# Redesigning a minibinder against an SseB N-terminal domain protein

The target is an SseB protein N-terminal domain-containing protein from Bacillota, possibly one domain of a longer chain. The binder covers a surface with two characters. One side is helical: a helix running from E11 to L22 offers greasy V14, V15 and L18 among acidic E11, E12 and E19, and a second helix contributes E101, L102, G105 and Q109. The other side is a strand edge at L39 to D41, bordered by F47, E60 and the loop P91 to N95.

The binder is a 63-residue minibinder with two helices followed by three strands. Its helices lie over the target's helical side, and its strands meet the strand edge and the neighbouring loop. Every structure and every verdict on binding here is computed; none comes from an experiment.

Target sequence: MLGIFIEKQDEESVVNFLETLLSHTVFIPVFKDGKPDILADMDGERFYPVFTQIEEAQDEYVDVQWEELPFPDVLDRLENIETVDAVVVNPFTENVRLPEELIRGLREQIKTM

Starting design: MKERLRRLLRRNRRYLEAFQEANRKLAESHGVFIFIREPREDGVLTLFIKTPEGVKSIKIRRR

A model of the two together, with the target as the first chain:
Amino acid sequence: MLGIFIEKQDEESVVNFLETLLSHTVFIPVFKDGKPDILADMDGERFYPVFTQIEEAQDEYVDVQWEELPFPDVLDRLENIETVDAVVVNPFTENVRLPEELIRGLREQIKTM
Amino acid sequence: MKERLRRLLRRNRRYLEAFQEANRKLAESHGVFIFIREPREDGVLTLFIKTPEGVKSIKIRRR
């Protein structure tokens, strides 16, 4: 997805990235048991993968239901299931990590909008 | 929205620092990452190897 990419990590670049993400719909892969996928990196940090387009998953998901929903609604959906260390946008391409601490802050900010 | 996000990050500097730390390796990795999906009910562990050319997966079944 154009406009959901970040190369600089200064405050303004992160603000622009987050604003764009919060204003778009994204896709999450959900298995037959109703649970979204959870992955881990080599440091043992666990995360929910989120994709800006199904194509970003590069055909690595079979037998899943793709849920498309606004990114703020993803944050709500993920709050009531297993807590992990991050949400990662497009792990197989841009691999942008949103740590849980930031996610909690975003949830609270959204509730006051 | 941007102004509200700016205020959030300025009042909670640890959020921006956490983001920066979590994403520090992106520039260092040369586009190579490894992810794991732990075994689900089927007992299959999946290893994802991401390179600049794409991602491939290797499945390992528990015996």

Each design below changes the parent, meaning the best design so far.

## N23R + V55L

With N23R + V55L, predicted affinity rises, and this design becomes the parent. Position 23 is on the binder's second helix, facing Q9 and the target's 94–97 stretch. N23 bonds to Q9 through its backbone and to the backbone of R97 through its side chain. R23 instead rests against Q9 and hydrogen-bonds to the backbone of E94 and N95. On the third strand, L55 still covers Q58, E60 and F92 but loses the backbone bond to Q58. A longer, positive side chain probably suits the surroundings of acidic E94, though the two substitutions are not separated.

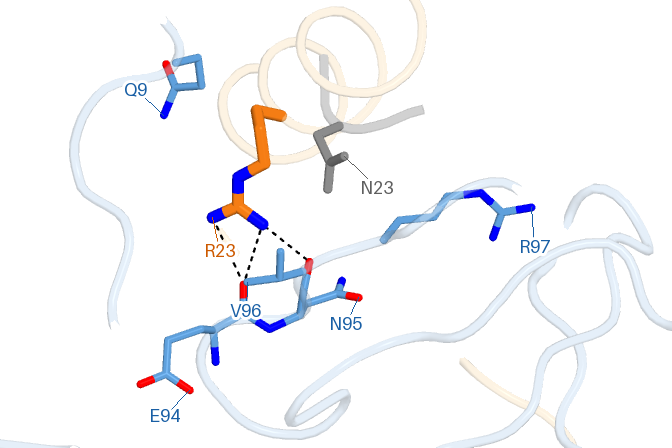
Close-up of N23R, with the old side chain in gray, the new one in orange and target residues Q9, E94, N95, V96 and R97 in blue. Each close-up shows one of several predicted models, with close polar atoms joined by dashes; the discussion ignores those that don't recur across predictions.

## R4L + F35Y

The design with R4L + F35Y is predicted to bind more weakly, so the parent stays. R4, on the first helix, hydrogen-bonds to T112 and to the backbone of Q109 and T112, and also touches M113. L4 keeps only M113. On the first strand, Y35 holds F35's contacts with D41, F47, P91 and F92, and adds L39 and hydrogen bonds to N95 and the backbone of P91. A likely cost is the loss of R4's polar contacts, which leucine cannot replace, but Y35 may contribute too.

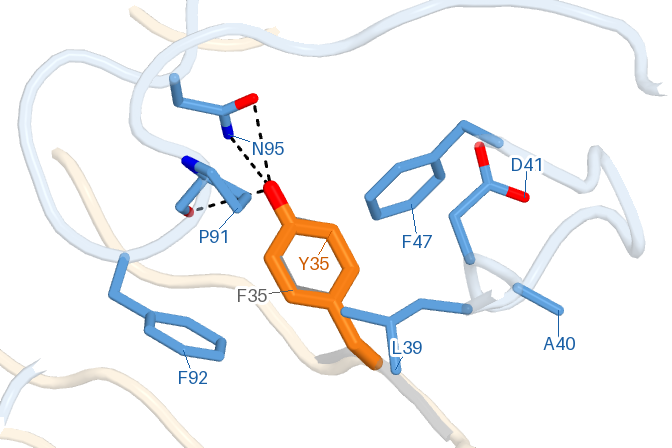
Close-up of F35Y, with target residues L39, A40, D41, F47, P91, F92 and N95.

## L5V + L9F

L5V + L9F leaves predicted affinity about where it was, and the parent is kept. Both positions are on the first helix, over the target's greasy helical face. L5 covers V15, L18, E19 and L22; the shorter V5 loses L22 but gains a backbone hydrogen bond to E19. L9 reaches only V14, whereas F9 also meets E11 and V15. The larger ring at 9 may offset the smaller side chain at 5, although this design alone cannot show it.

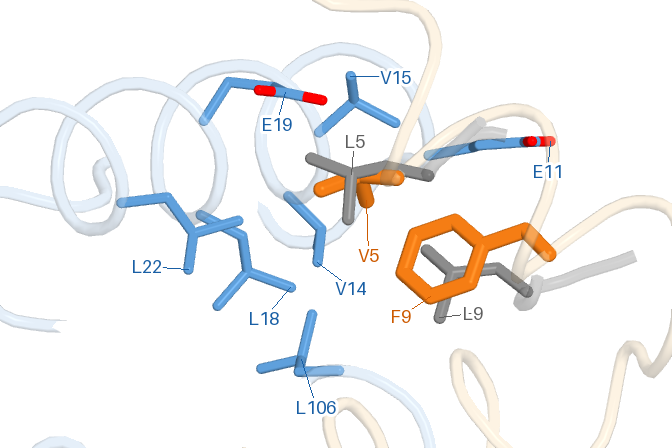
Close-up of L5V and L9F, with target residues E11, V14, V15, L18, E19, L22 and L106.

## A27E + F48W

For A27E + F48W, the prediction is again essentially level with the parent, which does not change. A27, late in the second helix, has no lasting contact with the target, and E27 only grazes Q9. F48, on the second strand, lies against L39, E60 and F92. W48 keeps all three and adds a hydrogen bond to E60. That extra bond brings no visible benefit, and the contacts do not say why.

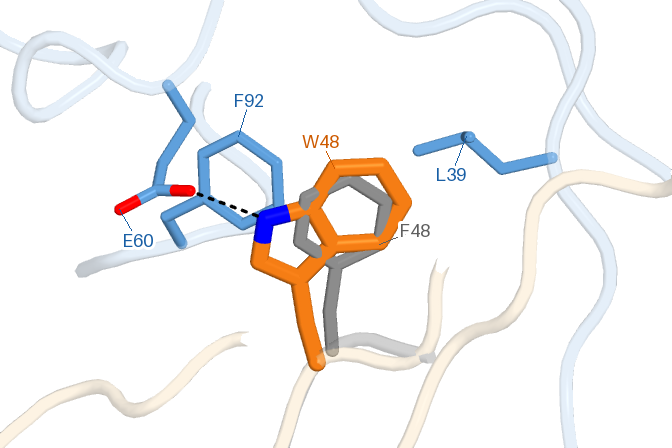
Close-up of F48W, with target residues L39, E60 and F92.

## A22E + F35Y

A22E + F35Y is predicted to impair binding, and the parent remains in place. A22 sits on the second helix against R97, and E22 stays there. Y35 keeps F35's contacts with D41, F47, P91 and F92 and gains a hydrogen bond to N95. Elsewhere, the binder's K50 loses its hydrogen bond to the backbone of F92. The contacts at the two changed positions do not explain the fall.

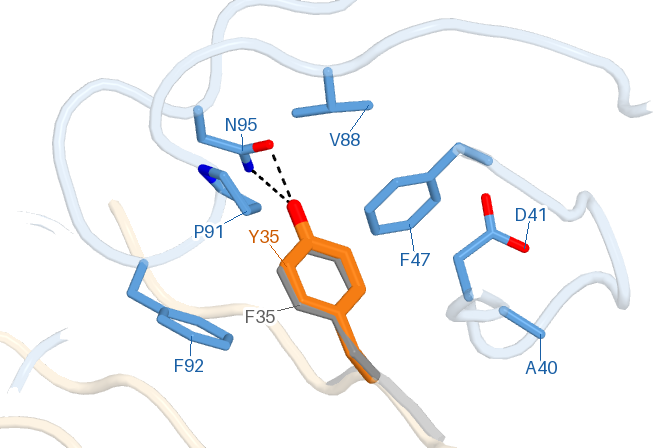
Close-up of F35Y, with target residues A40, D41, F47, V88, P91, F92 and N95.

## E3S + L9F

Predicted affinity increases with E3S + L9F, and both substitutions carry forward in a new parent. Position 3, on the first helix, makes no lasting target contact before or after. L9 touches only V14, while F9 spreads over E11, V14, V15, L18 and L102. The broad aromatic ring probably fills this greasy patch better than leucine does. Since E3S came along, its share is unknown.

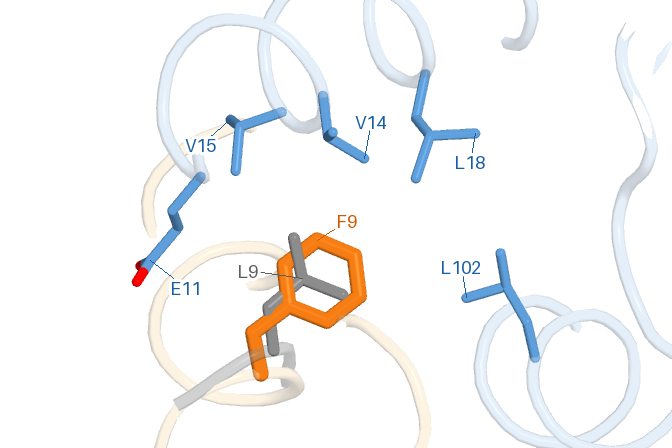
Close-up of L9F, with target residues E11, V14, V15, L18 and L102.

## F48W + K50V

F48W + K50V brings a predicted loss, so the parent holds. Both positions are on the second strand. W48 retains L39, E60 and F92 and gains a hydrogen bond to E60. K50 hydrogen-bonds to the backbone of F92; V50 merely rests against that residue. Because F48W was roughly neutral beside A27E, suspicion falls on K50V: valine's side chain cannot hydrogen-bond. The earlier test used a different parent, so this is only a hint.

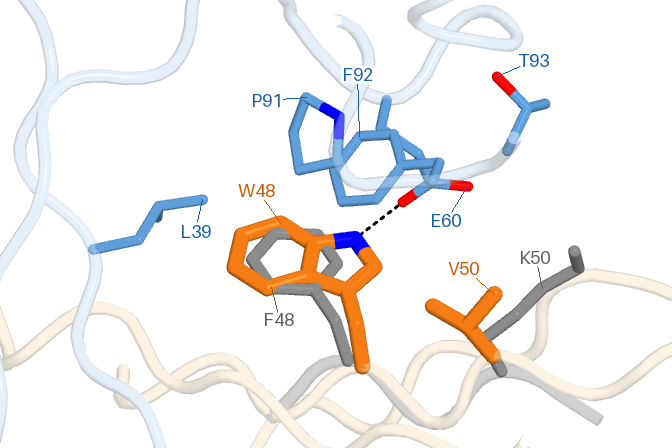
Close-up of F48W and K50V, with target residues L39, E60, P91, F92 and T93.

## M1F + S57R

With M1F + S57R, predicted affinity falls and the parent is unchanged. M1, in the loop before the first helix, touches E19, L22 and M113; F1 gives up E19 for Q109. On the third strand, S57 hydrogen-bonds to E60, while R57 forms a salt bridge with E60 and a hydrogen bond to the backbone of Q58. Arginine's charge suits E60, yet the design does worse. Nearby, F48 loses L39 and K50 loses its bond to F92, but the contacts do not settle the cause.

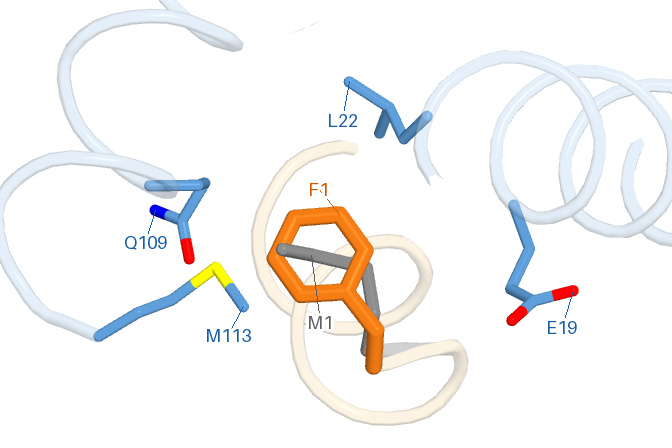
Close-up of M1F, with target residues E19, L22, Q109 and M113.

## I36D + F48Y

The design with I36D + F48Y shows a large predicted loss, and the parent stays. I36, on the first strand, pairs backbone to backbone with A40 and covers M42. D36 keeps the pairing but loses M42. On the second strand, Y48 touches only E60, where F48 also reached L39 and F92. A negative charge is probably a poor replacement for a greasy side chain beside M42, though Y48's lost contacts may weigh as well.

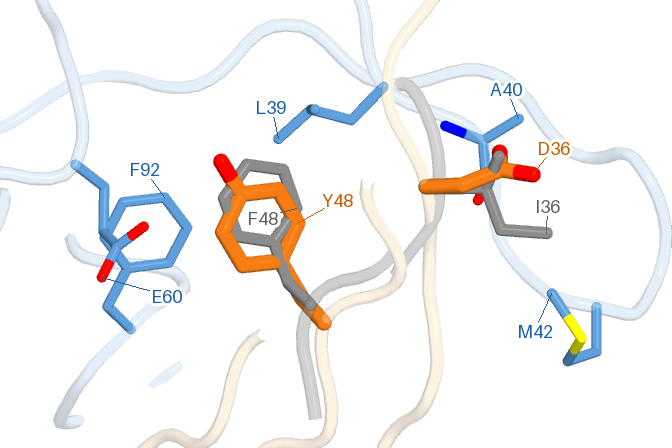
Close-up of I36D and F48Y, with target residues L39, A40, M42, E60 and F92.

## K2N + L16K

K2N + L16K sharply lowers predicted affinity and is not kept. K2, at the start of the first helix, lies against V15 and E19 and hydrogen-bonds to N16. N2 bonds to N16 and E19 but no longer covers V15. On the second helix, L16 rests on E11 and V14; K16 trades this for a salt bridge with E11. The new charge pair probably does not repay the greasy contact lost at V14, but K2N may share the blame.

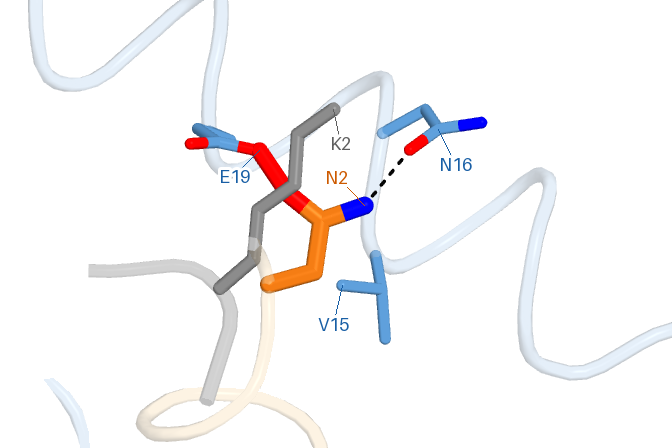
Close-up of K2N, with target residues V15, N16 and E19.

## A22Y + R23Y

A22Y + R23Y is predicted to bind far more weakly, leaving the parent as it was. These neighbours sit on the second helix. Y22 keeps A22's contact with R97 and adds a hydrogen bond to N95. Y23 still meets Q9 but loses R23's hydrogen bonds to the backbone of E94 and N95. Losing arginine's charge and polar reach near E94 is a plausible cause, although the bulk added at 22 is not tested separately.

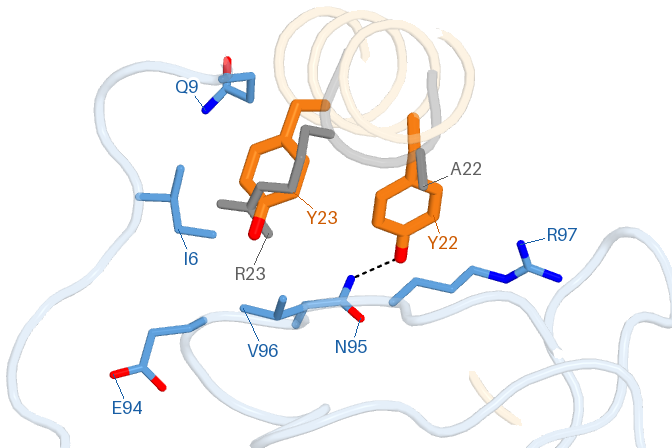
Close-up of R23Y and A22Y, with target residues I6, Q9, E94, N95, V96 and R97.

## A18L + F33A

A18L + F33A also brings a steep predicted loss, and the parent survives. A18, on the second helix, touches P99; L18 adds E101. F33, on the first strand, covers P91, F92 and N95, whereas A33 has no stable contact with the target at all. The likeliest reason is the missing aromatic ring over the 91–95 loop, since alanine is too small to cover it. A18L still cannot be cleared.

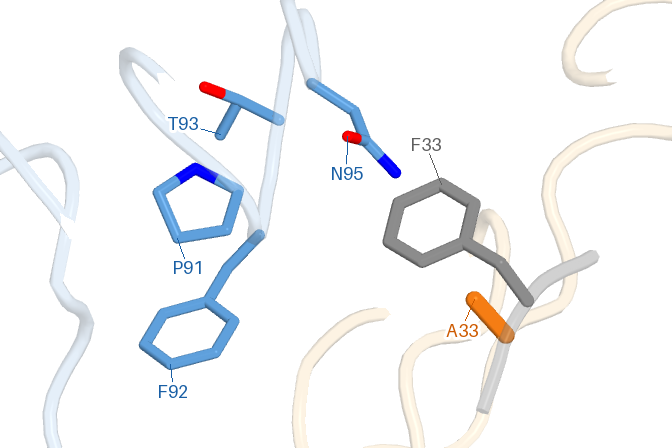
Close-up of F33A, with target residues P91, F92, T93 and N95.

## R6F + F48Y

Predicted affinity decreases with R6F + F48Y, so neither substitution is adopted. R6, on the first helix, touches V15 and forms a salt bridge with E12. F6 covers E11, E12 and V15 without that charge pairing. Y48 keeps E60 and F92 but loses L39. An uncharged ring cannot replace arginine's salt bridge with E12, which may explain part of the fall; Y48 may account for the rest.

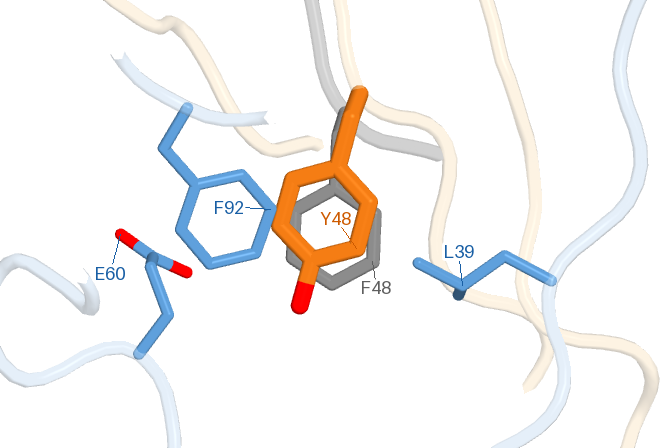
Close-up of F48Y, with target residues L39, E60 and F92.

## R6Y + L26H

R6Y + L26H is predicted to improve binding, and both substitutions pass into a new parent. Y6 gives up the salt bridge with E12 and lies against E11 and V15. On the second helix, L26 only touches N95, while H26 contacts E94 and N95 and hydrogen-bonds to N95 and the backbone of E94. A polar side chain probably suits this polar loop better than leucine. The gain still belongs to the pair, not to either substitution alone.

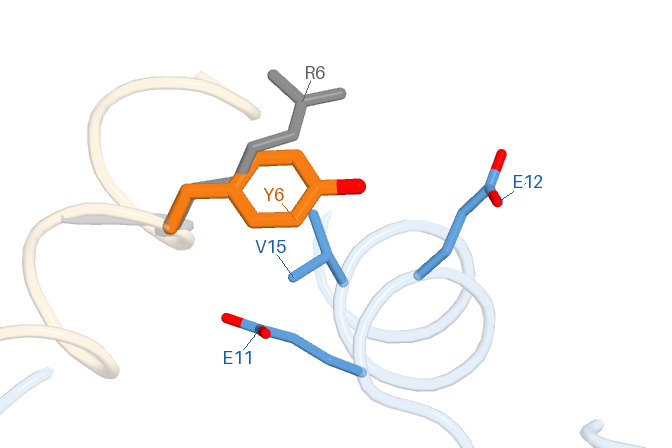
Close-up of R6Y, with target residues E11, E12 and V15.

## F35W + I36Y

F35W + I36Y makes almost no difference to predicted affinity, and the parent is retained. On the first strand, W35 keeps D41, F47, P91 and F92 and adds N95 and a hydrogen bond to the backbone of P91. Y36 preserves the backbone pairing with A40 and lies over A40, D41 and M42. More contact does not bring a better prediction here, and the contacts offer no clear reason.

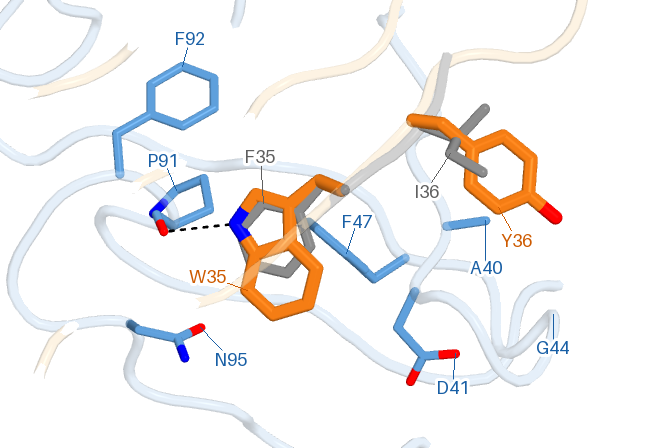
Close-up of F35W and I36Y, with target residues A40, D41, G44, F47, P91, F92 and N95.

## K2S + R23E

With K2S + R23E, predicted affinity drops steeply, and the parent is untouched. S2 loses K2's contact with V15 and its hydrogen bond to N16, keeping E19 with an added backbone bond. E23 touches only Q9, without R23's contact with V96 or its bonds to the backbone of E94 and N95. Reversing the charge near acidic E94 is probably unfavorable, though K2S may add to the damage.

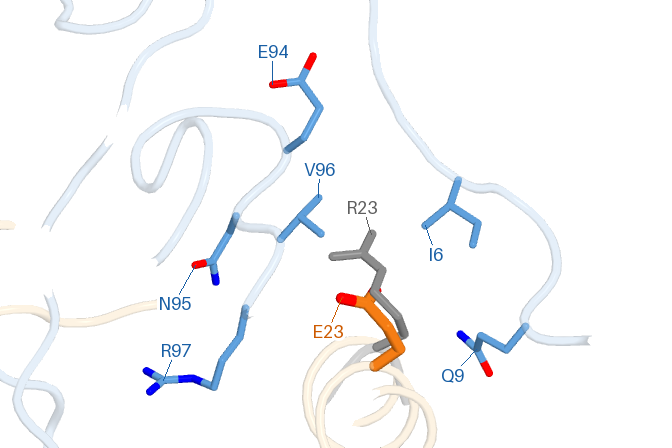
Close-up of R23E, with target residues I6, Q9, E94, N95, V96 and R97.

## Y15I + K25M

Y15I + K25M is predicted to bind about as tightly as the parent, which stays. Y15, on the second helix, lies against E101 and L102, and I15 does the same. Position 25, further along that helix, has no lasting target contact with either side chain. Unchanged contacts fit an unchanged prediction: a greasy isoleucine appears able to stand in for the ring.

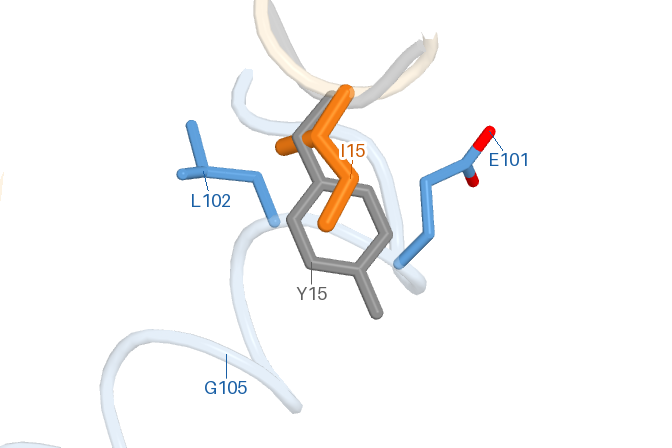
Close-up of Y15I, with target residues E101, L102 and G105.

## H26N + R37N

H26N + R37N causes a large predicted loss and is not carried forward. N26 keeps the hydrogen bond to N95 but loses E94. R37, on the first strand, covers F31, D37 and L39 and forms a salt bridge with the target's D37. N37 makes only slight contact with D37, I38 and L39. Losing the positive charge opposite D37 is a probable cause, with H26N as a possible contributor.

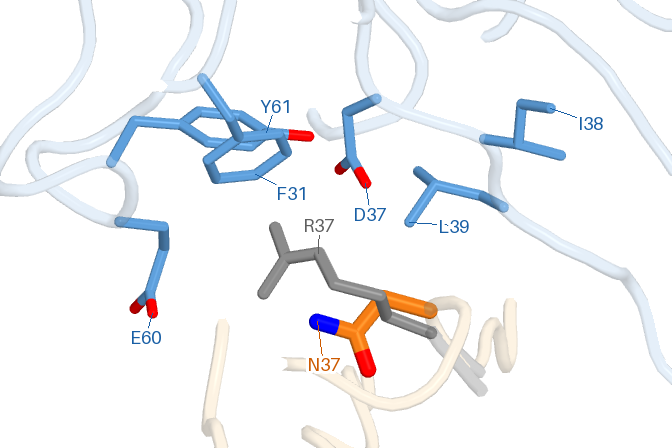
Close-up of R37N, with target residues F31, D37, I38, L39, E60 and Y61.

## L5E + Y15F

L5E + Y15F is predicted to bind much more weakly, and the parent stands. L5 covers V15, L18, E19 and L22; E5 loses all of that and sits near E19 with the same charge. The neighbouring M1 also loses its contacts with E19, L22 and M113. F15 keeps E101 and L102 and adds G105. Putting a negative charge on a greasy, partly acidic patch is the likely problem.

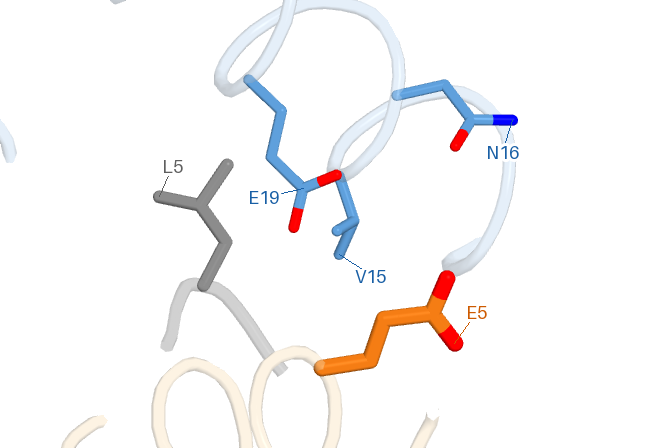
Close-up of L5E, with the old binder laid onto the new pose and target residues V15, N16 and E19.

## The best design

The best design is the parent set by R6Y + L26H. It carries N23R, V55L, E3S, L9F, R6Y and L26H, and is predicted to bind far more tightly than the starting design.

Final design: MKSRLYRLFRRNRRYLEAFQEARRKHAESHGVFIFIREPREDGVLTLFIKTPEGLKSIKIRRR

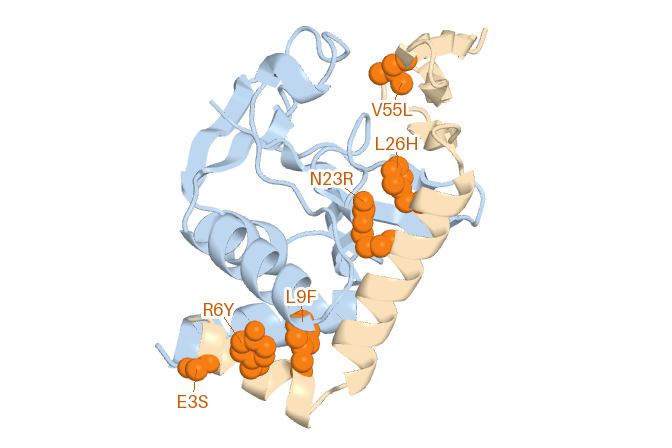
The whole final complex, with the target in pale blue, the binder in pale orange and the side chains that differ from the start as orange spheres.

## What this target wants from a binder

On the target's helical face, the predictions favor greasy side chains at binder positions 5, 9 and 16, over V14, V15 and L18. Phenylalanine at 9 appears in a level design and an improved one. Valine at 5 is tolerated alongside it, while glutamate at 5 accompanies a large loss, as does lysine at 16. Position 15 appears to accept isoleucine. Position 6 is less clear: tyrosine comes with a gain and phenylalanine with a loss, each beside another substitution. Lysine is favored at position 2, since both replacements tested there come with large losses, always in company.

Near E94 and N95, the predictions favor arginine at 23 and, more tentatively, histidine at 26. Tyrosine or glutamate at 23 accompanies a steep fall. Arginine at 37, paired with the target's D37, also looks worth keeping, as does arginine at 4, near T112.

Along the strand edge and its bordering loop, aromatic side chains are favored at 33, 35 and 48. Tryptophan is roughly neutral at 35 and, in one of two designs, at 48; tyrosine at either position appears only in designs that fall. Position 36 seems to tolerate tyrosine but not aspartate, and lysine at 50 is probably better than valine.

What to avoid, on these predictions, is negative charge near E19 or E94, loss of the ring at 33, and the assumption that an added hydrogen bond or salt bridge must help. Most substitutions were tested in pairs, so these preferences remain provisional.